The target is an HTH cro/C1-type domain-containing protein, represented by this sequence: MSKAKAKTYKSEALAAVHEMIEGLHDAGSIDKRTMREFDEACLAPAPVLAPEEIRAIREAEHVSQPVFARYLNVSKNLVSDWERGAKKPGGPALRLLSIIQRNGLDAVA

The starting design is a minibinder of 90 residues: DEEEKKIEEIFSIIKILHKLLKLFKSEGLYEKIKDEKVFENVEDRLYFAFRKLEEEAKDDEELSAIVREYKEEILREFEEYMREFLRKNQ

Modelled complex:
């Protein structure tokens, strides 16, 4: 099942390159290591949020850390760790944080 | 600088296209790619990628010439690869 529309690419040219490589990988012509190298070359990097930016996102929505954690389906302690810089959000959480930053908490309700 | 980012993007894409070409030159790849539709898709994607590079470079004559030179080199190498592939599979 193709997920090409869900991916964000660095450019349209690199989207074409990545589709090319995915086709080769799906046909069994290249291994997972090579597929990963082209993923890194062609896909846009995930956004990076500093701890203070994560706190600002939550405070702009006027919710506590426990309430915010519930929306993200993580523990309150993990949100606290993110905001003080002890841990970094994983890819899925980082994507949700970015959505909330742009669209507000209702976008994930 | 927006123009500097465009130049960096174009050269990075060309580098990635050369990496792809090296994959096609591997002897193992000849035996793995037996579906003609896979080759057609690769060819279509190569032409599309270069069309986008040409659009990005169109307002800069020096950059356009560089893109054109790389396009000719890479497509020539891909065509040579395709001729060898067809010869071996007849």
């Amino acid at each position: 099942m193709s997920k090409a529309k869900a991916k964000t690419y660095k450019s349209e040219a690199l989207a074409a390159v990545h589709e090319m490589i995915e086709g080769l990988h799906d046909a069994g012509s290249i291994d997972k290591r090579t597929m990963r190298e082209f993923d890194e070359a062609c896909l846009a990097p995930a956004p990076v949020l500093a701890p203070e930016e994560i706190r600002a996102i939550r405070e702009a929505e006027h919710v506590s850390q426990p309430v915010f954690a519930r929306y993200l389906n993580v523990s309150k302690n993990l949100v606290s760790d993110w905001e003080r810089g002890a841990k970094k959000p994983g890819g899925p959480a980082l994507r949700l944080l970015s959505i909330i930053q742009r669209n507000g908490l209702d976008a994930v309700a | 600088d927006e123009e500097e980012k465009k130049i960096e993007e174009i050269f990075s894409i060309i580098k990635i296209l050369h990496k792809l070409l090296k994959l096609f030159k591997s002897e193992g790849l000849y035996e793995k790619i037996k579906d003609e539709k896979v080759f057609e898709n690769v060819e279509d994607r190569l032409y599309f990628a270069f069309r986008k590079l040409e659009e990005e470079a169109k307002d800069d004559e020096e950059l356009s010439a560089i893109v054109r030179e790389y396009k000719e080199e890479i497509l020539r190498e891909f065509e040579e690869y395709m001729r060898e592939f067809l010869r071996k599979n007849q």

The site is largely helical. Target residues L14, V17, M20, I21, L24 and F38 form a hydrophobic surface, alongside the small A13, A16, G23 and A41, the acidic E12, E19 and E37, and a loop containing G28, S29 and I30. The binder meets it mainly with helices 1 and 3, while helix 2 touches the loop. Nothing here is measured in a laboratory: structures and outcomes alike are computed. Each variant swaps binder residues in the current lead, the best design up to that point, and is compared with it.

The first variant, K19W/L29V, is predicted to bind more tightly than the starting design. In helix 1, K19 lies against target E37 and F38 and forms a salt bridge with E37. Tryptophan gives up the charge but keeps both neighbors, and its broad ring may cover them better. In helix 2, V29 touches target S29 as leucine did. Neither swap is tested alone, and both pass into the current lead.

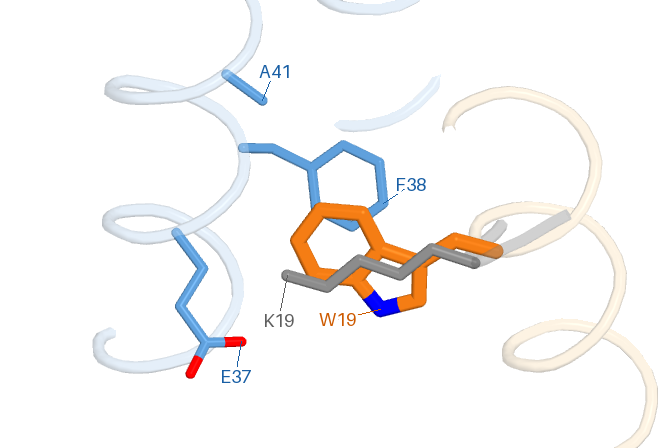
K19W beside target E37, F38 and A41, with the old side chain in gray, the new one in orange and target residues in blue. The close-ups each come from a single predicted structure, whose polar contacts are dashed; the description keeps to bonds found in a majority of the models.

I16F/L23Y/V42A/K52E is predicted to weaken binding. No reliable pose emerges, so only the old contacts offer clues. I16 and L23 both rest on target F38, where larger rings may not fit. Alanine shortens the reach of position 42 toward target M20, and K52E puts a negative charge where lysine pairs with target E12. Any of these could contribute.

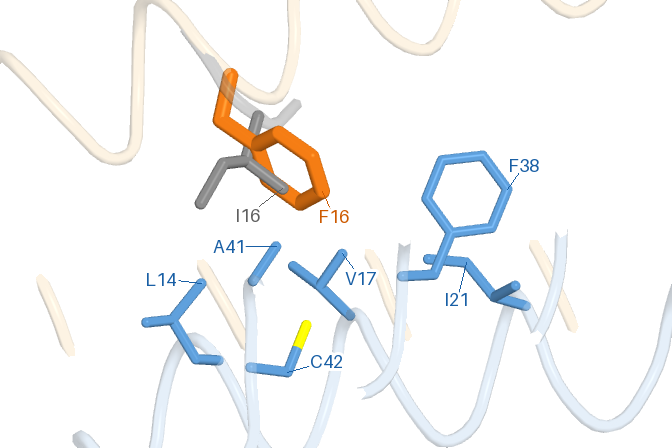
I16F among target L14, V17, I21, F38, A41 and C42.

With E9W/I13M, the prediction is a large loss of affinity. In helix 1 of the current lead, E9 only grazes target K10 and S11, whereas I13 sits against target A13 and L14. A long, flexible methionine may fit there less well than compact isoleucine, but the variant cannot be placed with confidence, and the tryptophan may share the blame.

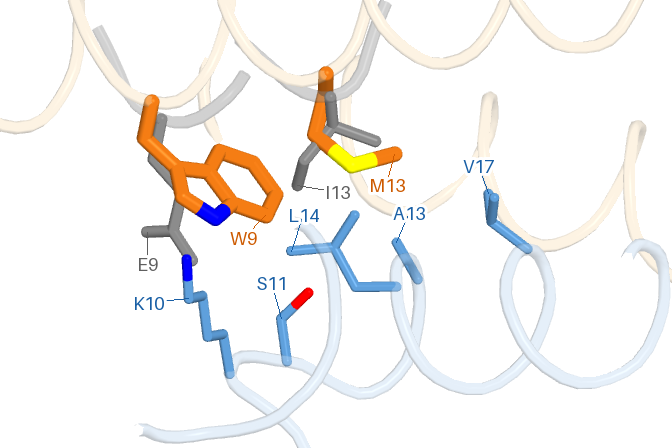
I13M and E9W near target K10, S11, A13, L14 and V17.

When L17I/R45Y/K52Q/L53T is modeled, the complex is destabilized, and its geometry becomes uncertain. The swaps remove two positive charges from helix 3: R45, paired with target E19, and K52, paired with target E12. They also alter the branching of L17 against target V17 and make position 53 polar beside target A13. Lost charge pairing is one plausible cause among several.

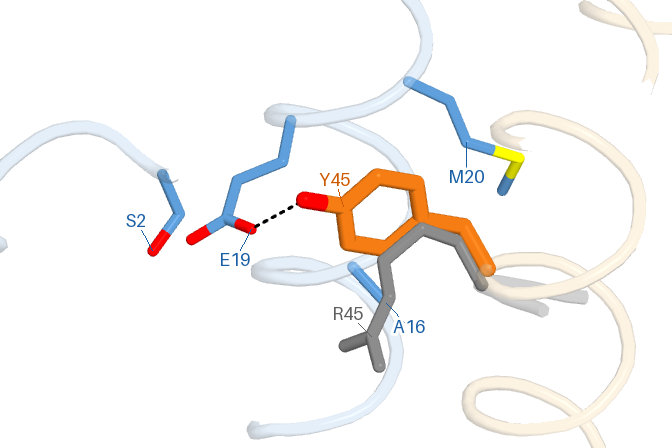
R45Y with target A16, E19 and M20.

In terms of predicted binding, I16L is an improvement, and it joins the current lead. Isoleucine touches target L14 and F38, while leucine, which branches one carbon farther out, touches target F38 and A41. Helix 1 also gains contacts elsewhere: W19 with target T34, L20 with target I21, and L23 with target I30. This suggests a better seated helix, enough to outweigh losses that include the salt bridge from R45 to target E19.

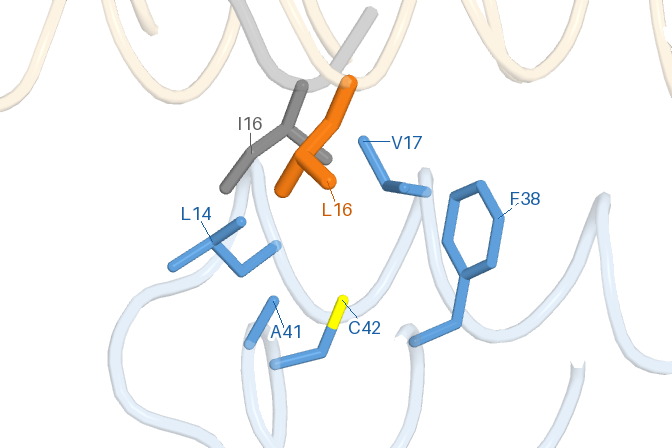
I16L among target L14, V17, F38, A41 and C42.

The computed verdict on K22R/E27P/V38L/N41M is improved binding, and all four swaps are kept. Positions 22 and 27 have no lasting contact with the target before or after. In helix 3, L38 reaches target G23, which valine did not, and M41 trades asparagine's hydrogen bond to target E19 for packing against target E19 and M20. Glycine leaves room for a longer side chain, so wider hydrophobic coverage is a likely explanation, though no swap is isolated.

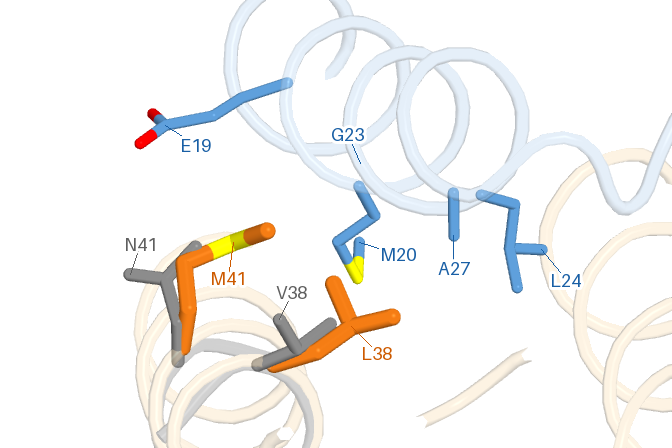
N41M and V38L along target E19, M20, G23, L24 and A27.

F24H/F48W is expected to bind far more loosely than the current lead. F24 leans on target L24, but the smaller, more polar histidine finds no stable partner, and binder L20 and L38 pick up contact with that leucine. At position 48, tryptophan keeps phenylalanine's contact with target A16 but loses target E12. Either phenylalanine, or both, may supply a fit that other rings cannot.

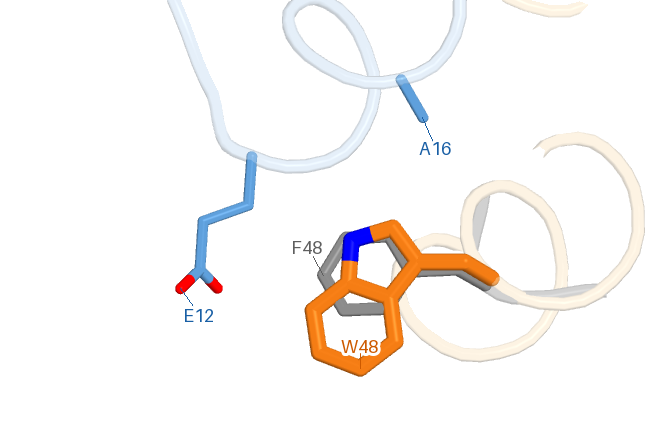
F48W beside target E12 and A16.

L17W is predicted to weaken binding greatly. L17 lies in helix 1 against target V17, in the middle of the hydrophobic surface, and with tryptophan there the binder finds no dependable placement. The ring is probably too large for the space, since hydrophobic character helps only when the side chain fits.

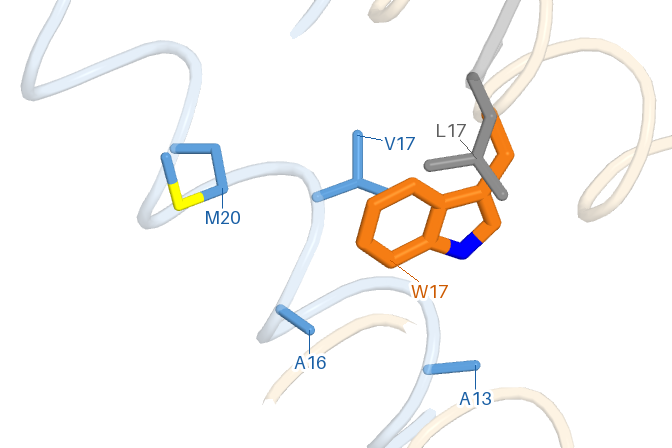
L17W facing target A13, A16, V17 and M20.

For I13W/W19T/K32Y/M41Y, the forecast is a large drop in affinity, with no trustworthy structure to inspect. Threonine is unlikely to span target T34, E37 and F38 as W19 does. Meanwhile, bulky rings replace I13 at target A13 and L14, M41 at target E19 and M20, and K32, which donates a hydrogen bond to the backbone of target G28. The effects cannot be separated.

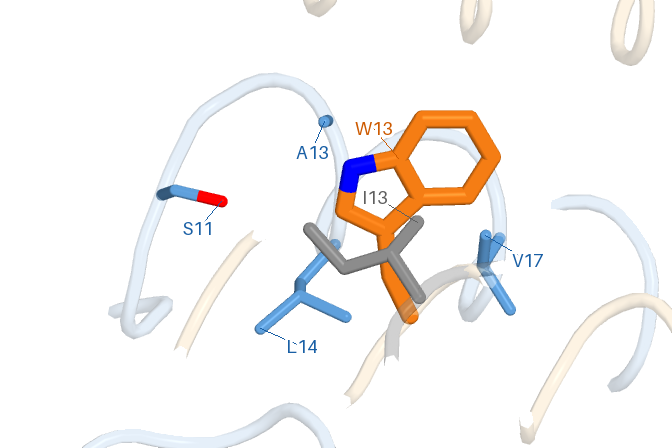
I13W near target S11, A13, L14 and V17.

Modeling E9P/K32R/V42G/A49M gives a strongly destabilized complex of uncertain arrangement. Proline in helix 1 and glycine in helix 3 could each weaken the binder's own helices, and glycine also deletes the side chain that meets target M20. Methionine may crowd target A13 and A16, which A49 just brushes, and arginine may alter the contacts with target G28 and S29.

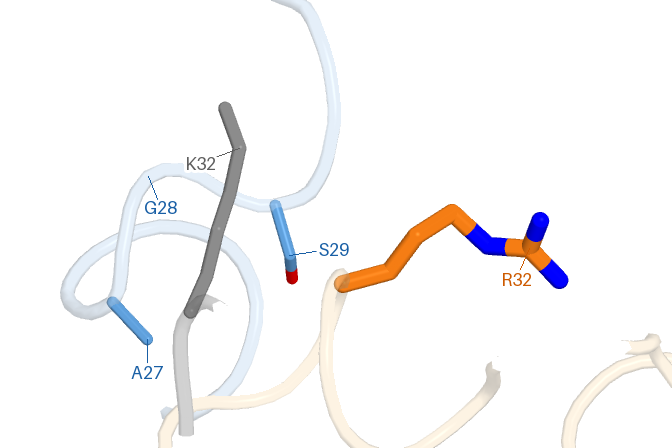
K32R near target A27, G28 and S29, with the variant laid onto the earlier design's pose.

As far as predicted binding goes, K52Q is neither a gain nor a loss, and the current lead keeps its lysine. Glutamine still lies against target E12 and A13 but cannot form the salt bridge with E12. That bridge therefore seems to add little, as is common for charge pairs that compete with water.

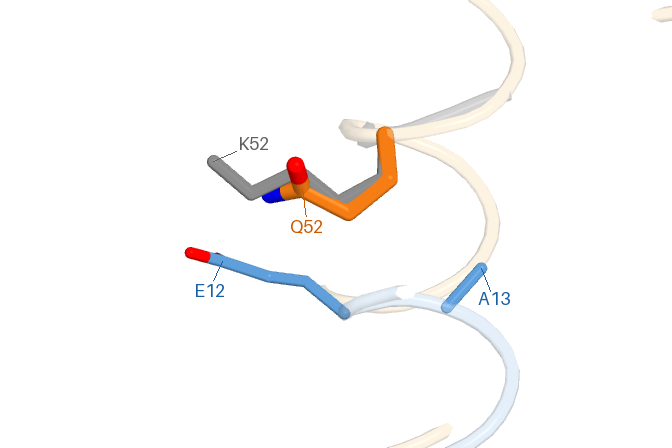
K52Q beside target E12 and A13.

For A49S/K52A, the computed result is poorer binding. S49 gains a hydrogen bond to the backbone of target A13, while A52 keeps contact with target A13 but loses target E12 altogether. Since K52Q is tolerated, the missing salt bridge is an unlikely cause. The cost more probably comes from reduced packing at 52, or from stripping water off a hydroxyl at 49.

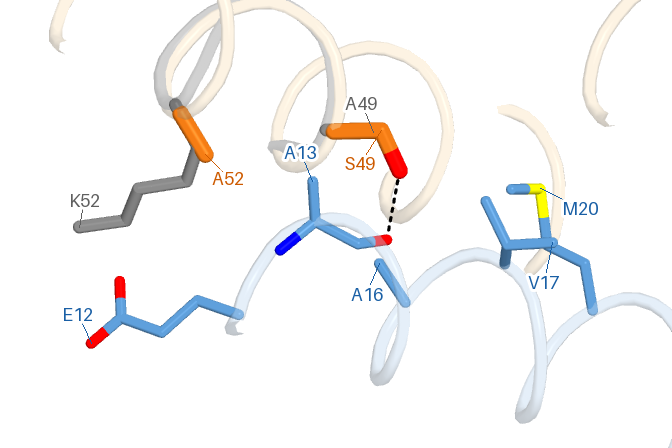
A49S and K52A with target E12, A13, A16, V17 and M20.

L38R/F48A is predicted to hold the target much more loosely. R38 replaces leucine's packing at target G23 with a hydrogen bond to its backbone and a contact with target A27. A48 no longer reaches target E12 or A16. Between them, M41 loses target E19, and both M41 and V42 lose target M20. Helix 3 appears to sit less snugly, at a cost the new hydrogen bond does not repay.

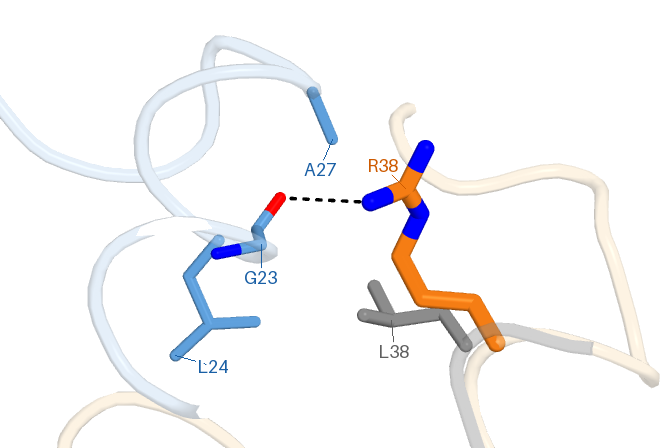
L38R beside target G23, L24 and A27.

According to the calculation, L38H/L46V weakens binding. Histidine does not maintain the contact with target G23, whereas V46 still touches target M20. Although A49 now meets target A13, M41 again loses target E19 and M20. Both variants with a polar residue at 38 thus disturb M41, hinting that leucine helps seat this stretch, though each carries a second swap.

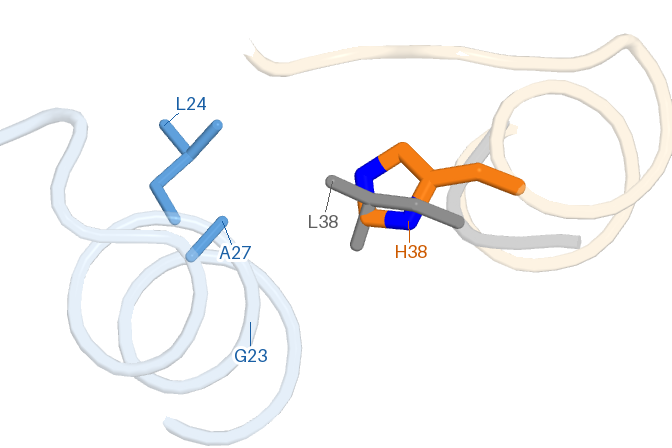
L38H beside target G23, L24 and A27.

A49E brings a large predicted loss of affinity and leaves no well-defined complex. A49 sits just off target A13 and A16, whose methyl groups offer nothing to a charge. Glutamate would probably be both cramped and poorly hydrated there. A position that makes little contact can still be restrictive.

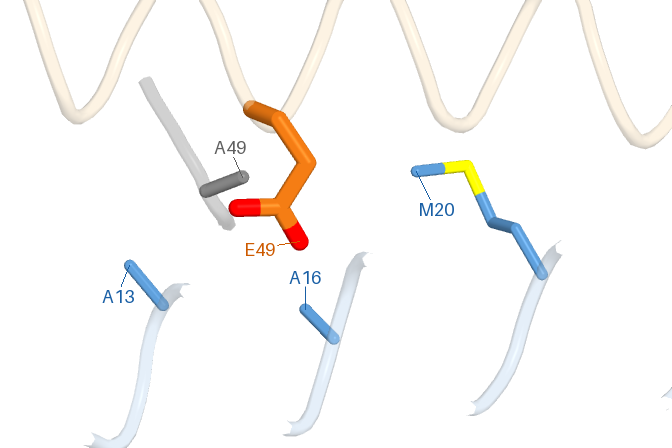
A49E facing target A13, A16 and M20.

When L75M is modeled, the complex is essentially unaffected, and the swap is not kept. Position 75 lies in helix 4, where neither leucine nor the similarly sized methionine makes lasting contact with the target.

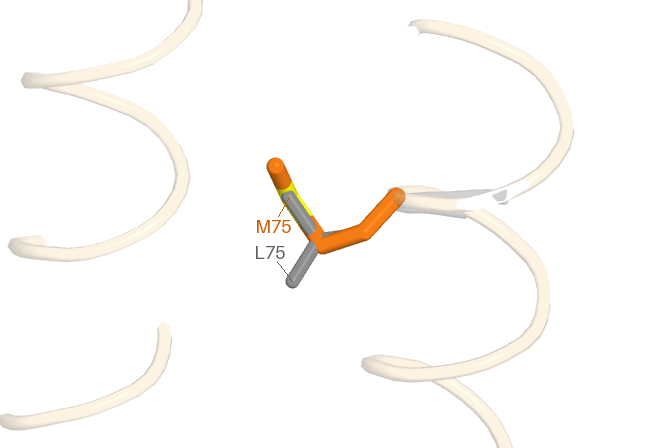
L75M, with no target residue close enough to be drawn.

In predicted binding, I13F/L38V is a long step backward, and the bound arrangement is unresolved. Valine at 38 restores a residue that earlier fell short of target G23, and phenylalanine adds bulk against target A13 and L14. Methionine, tryptophan and phenylalanine at 13 have now all appeared in much poorer variants, suggesting limited room, although none is tested alone.

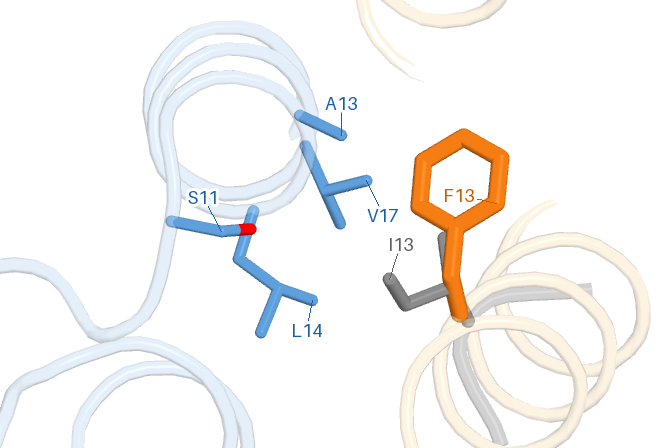
I13F near target S11, A13, L14 and V17.

The computed outcome of L20I/E79F is improved binding, and both swaps enter the current lead. I20 keeps target M20 and F38 but exchanges target I21 for V17. Nearby, L16 gains target V17, L17 gains target M20, and V29 moves from target S29 to I30. I13 loses target A13, and K32 loses its hydrogen bond to target G28. Since position 79 in helix 4 has no stable target contact either way, repacking around I20 is the likelier cause, but F79 could act through the binder's fold.

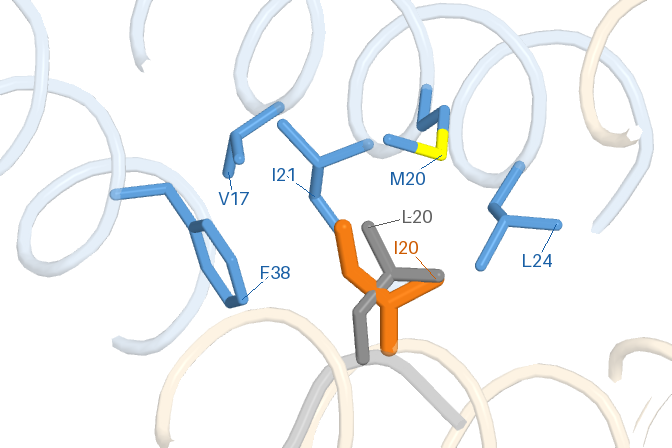
L20I among target V17, M20, I21, L24 and F38.

V42I is predicted to be about as tight as the current lead and is not adopted. Both side chains rest on target M20. I13 regains target A13, and I20 shifts from target V17 to I21, so the extra carbon seems to be absorbed by small adjustments.

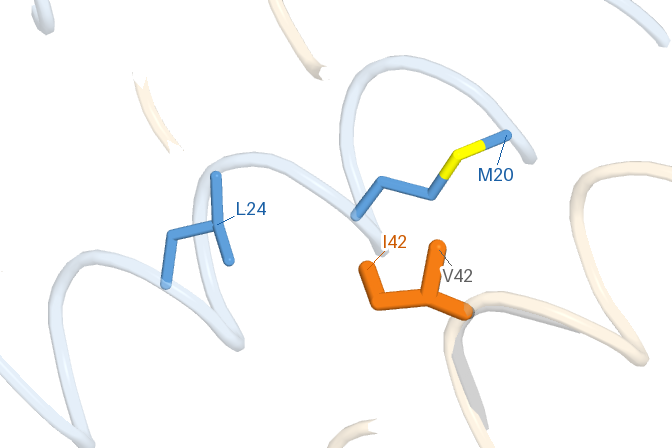
V42I beside target M20 and L24.

The best design overall carries I16L/K19W/L20I/K22R/E27P/L29V/V38L/N41M/E79F. It is predicted to bind far better than the starting design, with a confidently modeled interface. Its sequence is: DEEEKKIEEIFSIIKLLHWILRLFKSPGVYEKIKDEKLFEMVEDRLYFAFRKLEEEAKDDEELSAIVREYKEEILREFFEYMREFLRKNQ

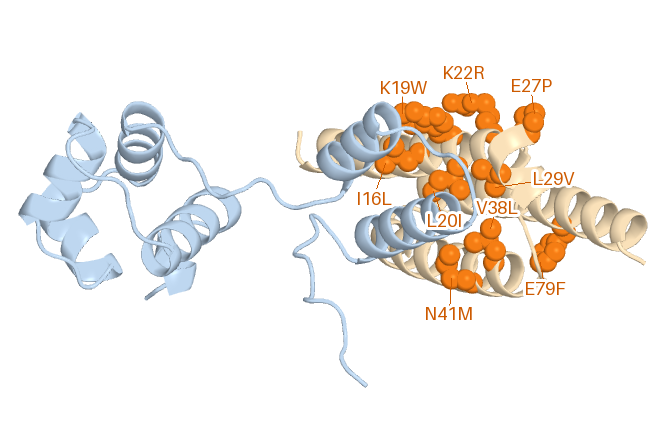
The whole final complex, with the target in pale blue, the binder in pale orange and the side chains that differ from the start as orange spheres.

Against this target, the predictions favor two helices closely fitted to the hydrophobic surface around target V17, M20, L24 and F38. Helix 1 does best with medium aliphatic side chains: I13 on target L14, then L16, L17 and I20 around target V17, M20 and F38, and L23 on target I30, T34 and F38. Shape counts as well as size, as the isomer swap I16L shows. The favored aromatics flank this cluster, with W19 across target T34, E37 and F38, and F24 on target L24.

On helix 3, the predictions favor leucine at 38 over target G23 and L24, nonpolar residues at 41, 42 and 46 around target M20, phenylalanine at 48 over target E12 and A16, and a small alanine at 49. Valine and isoleucine serve about equally at 42. R45 and K52 pair with target E19 and E12, although glutamine suffices at 52 and R45 is never tested alone.

The clearest things to avoid are tryptophan at 17 and glutamate at 49. Combined swaps also argue, less directly, against larger side chains at 13, polar ones at 24 and 38, replacing F48, and proline or glycine within the contacting helices. Where a new hydrogen bond comes at the expense of hydrophobic packing, the predictions favor keeping the packing.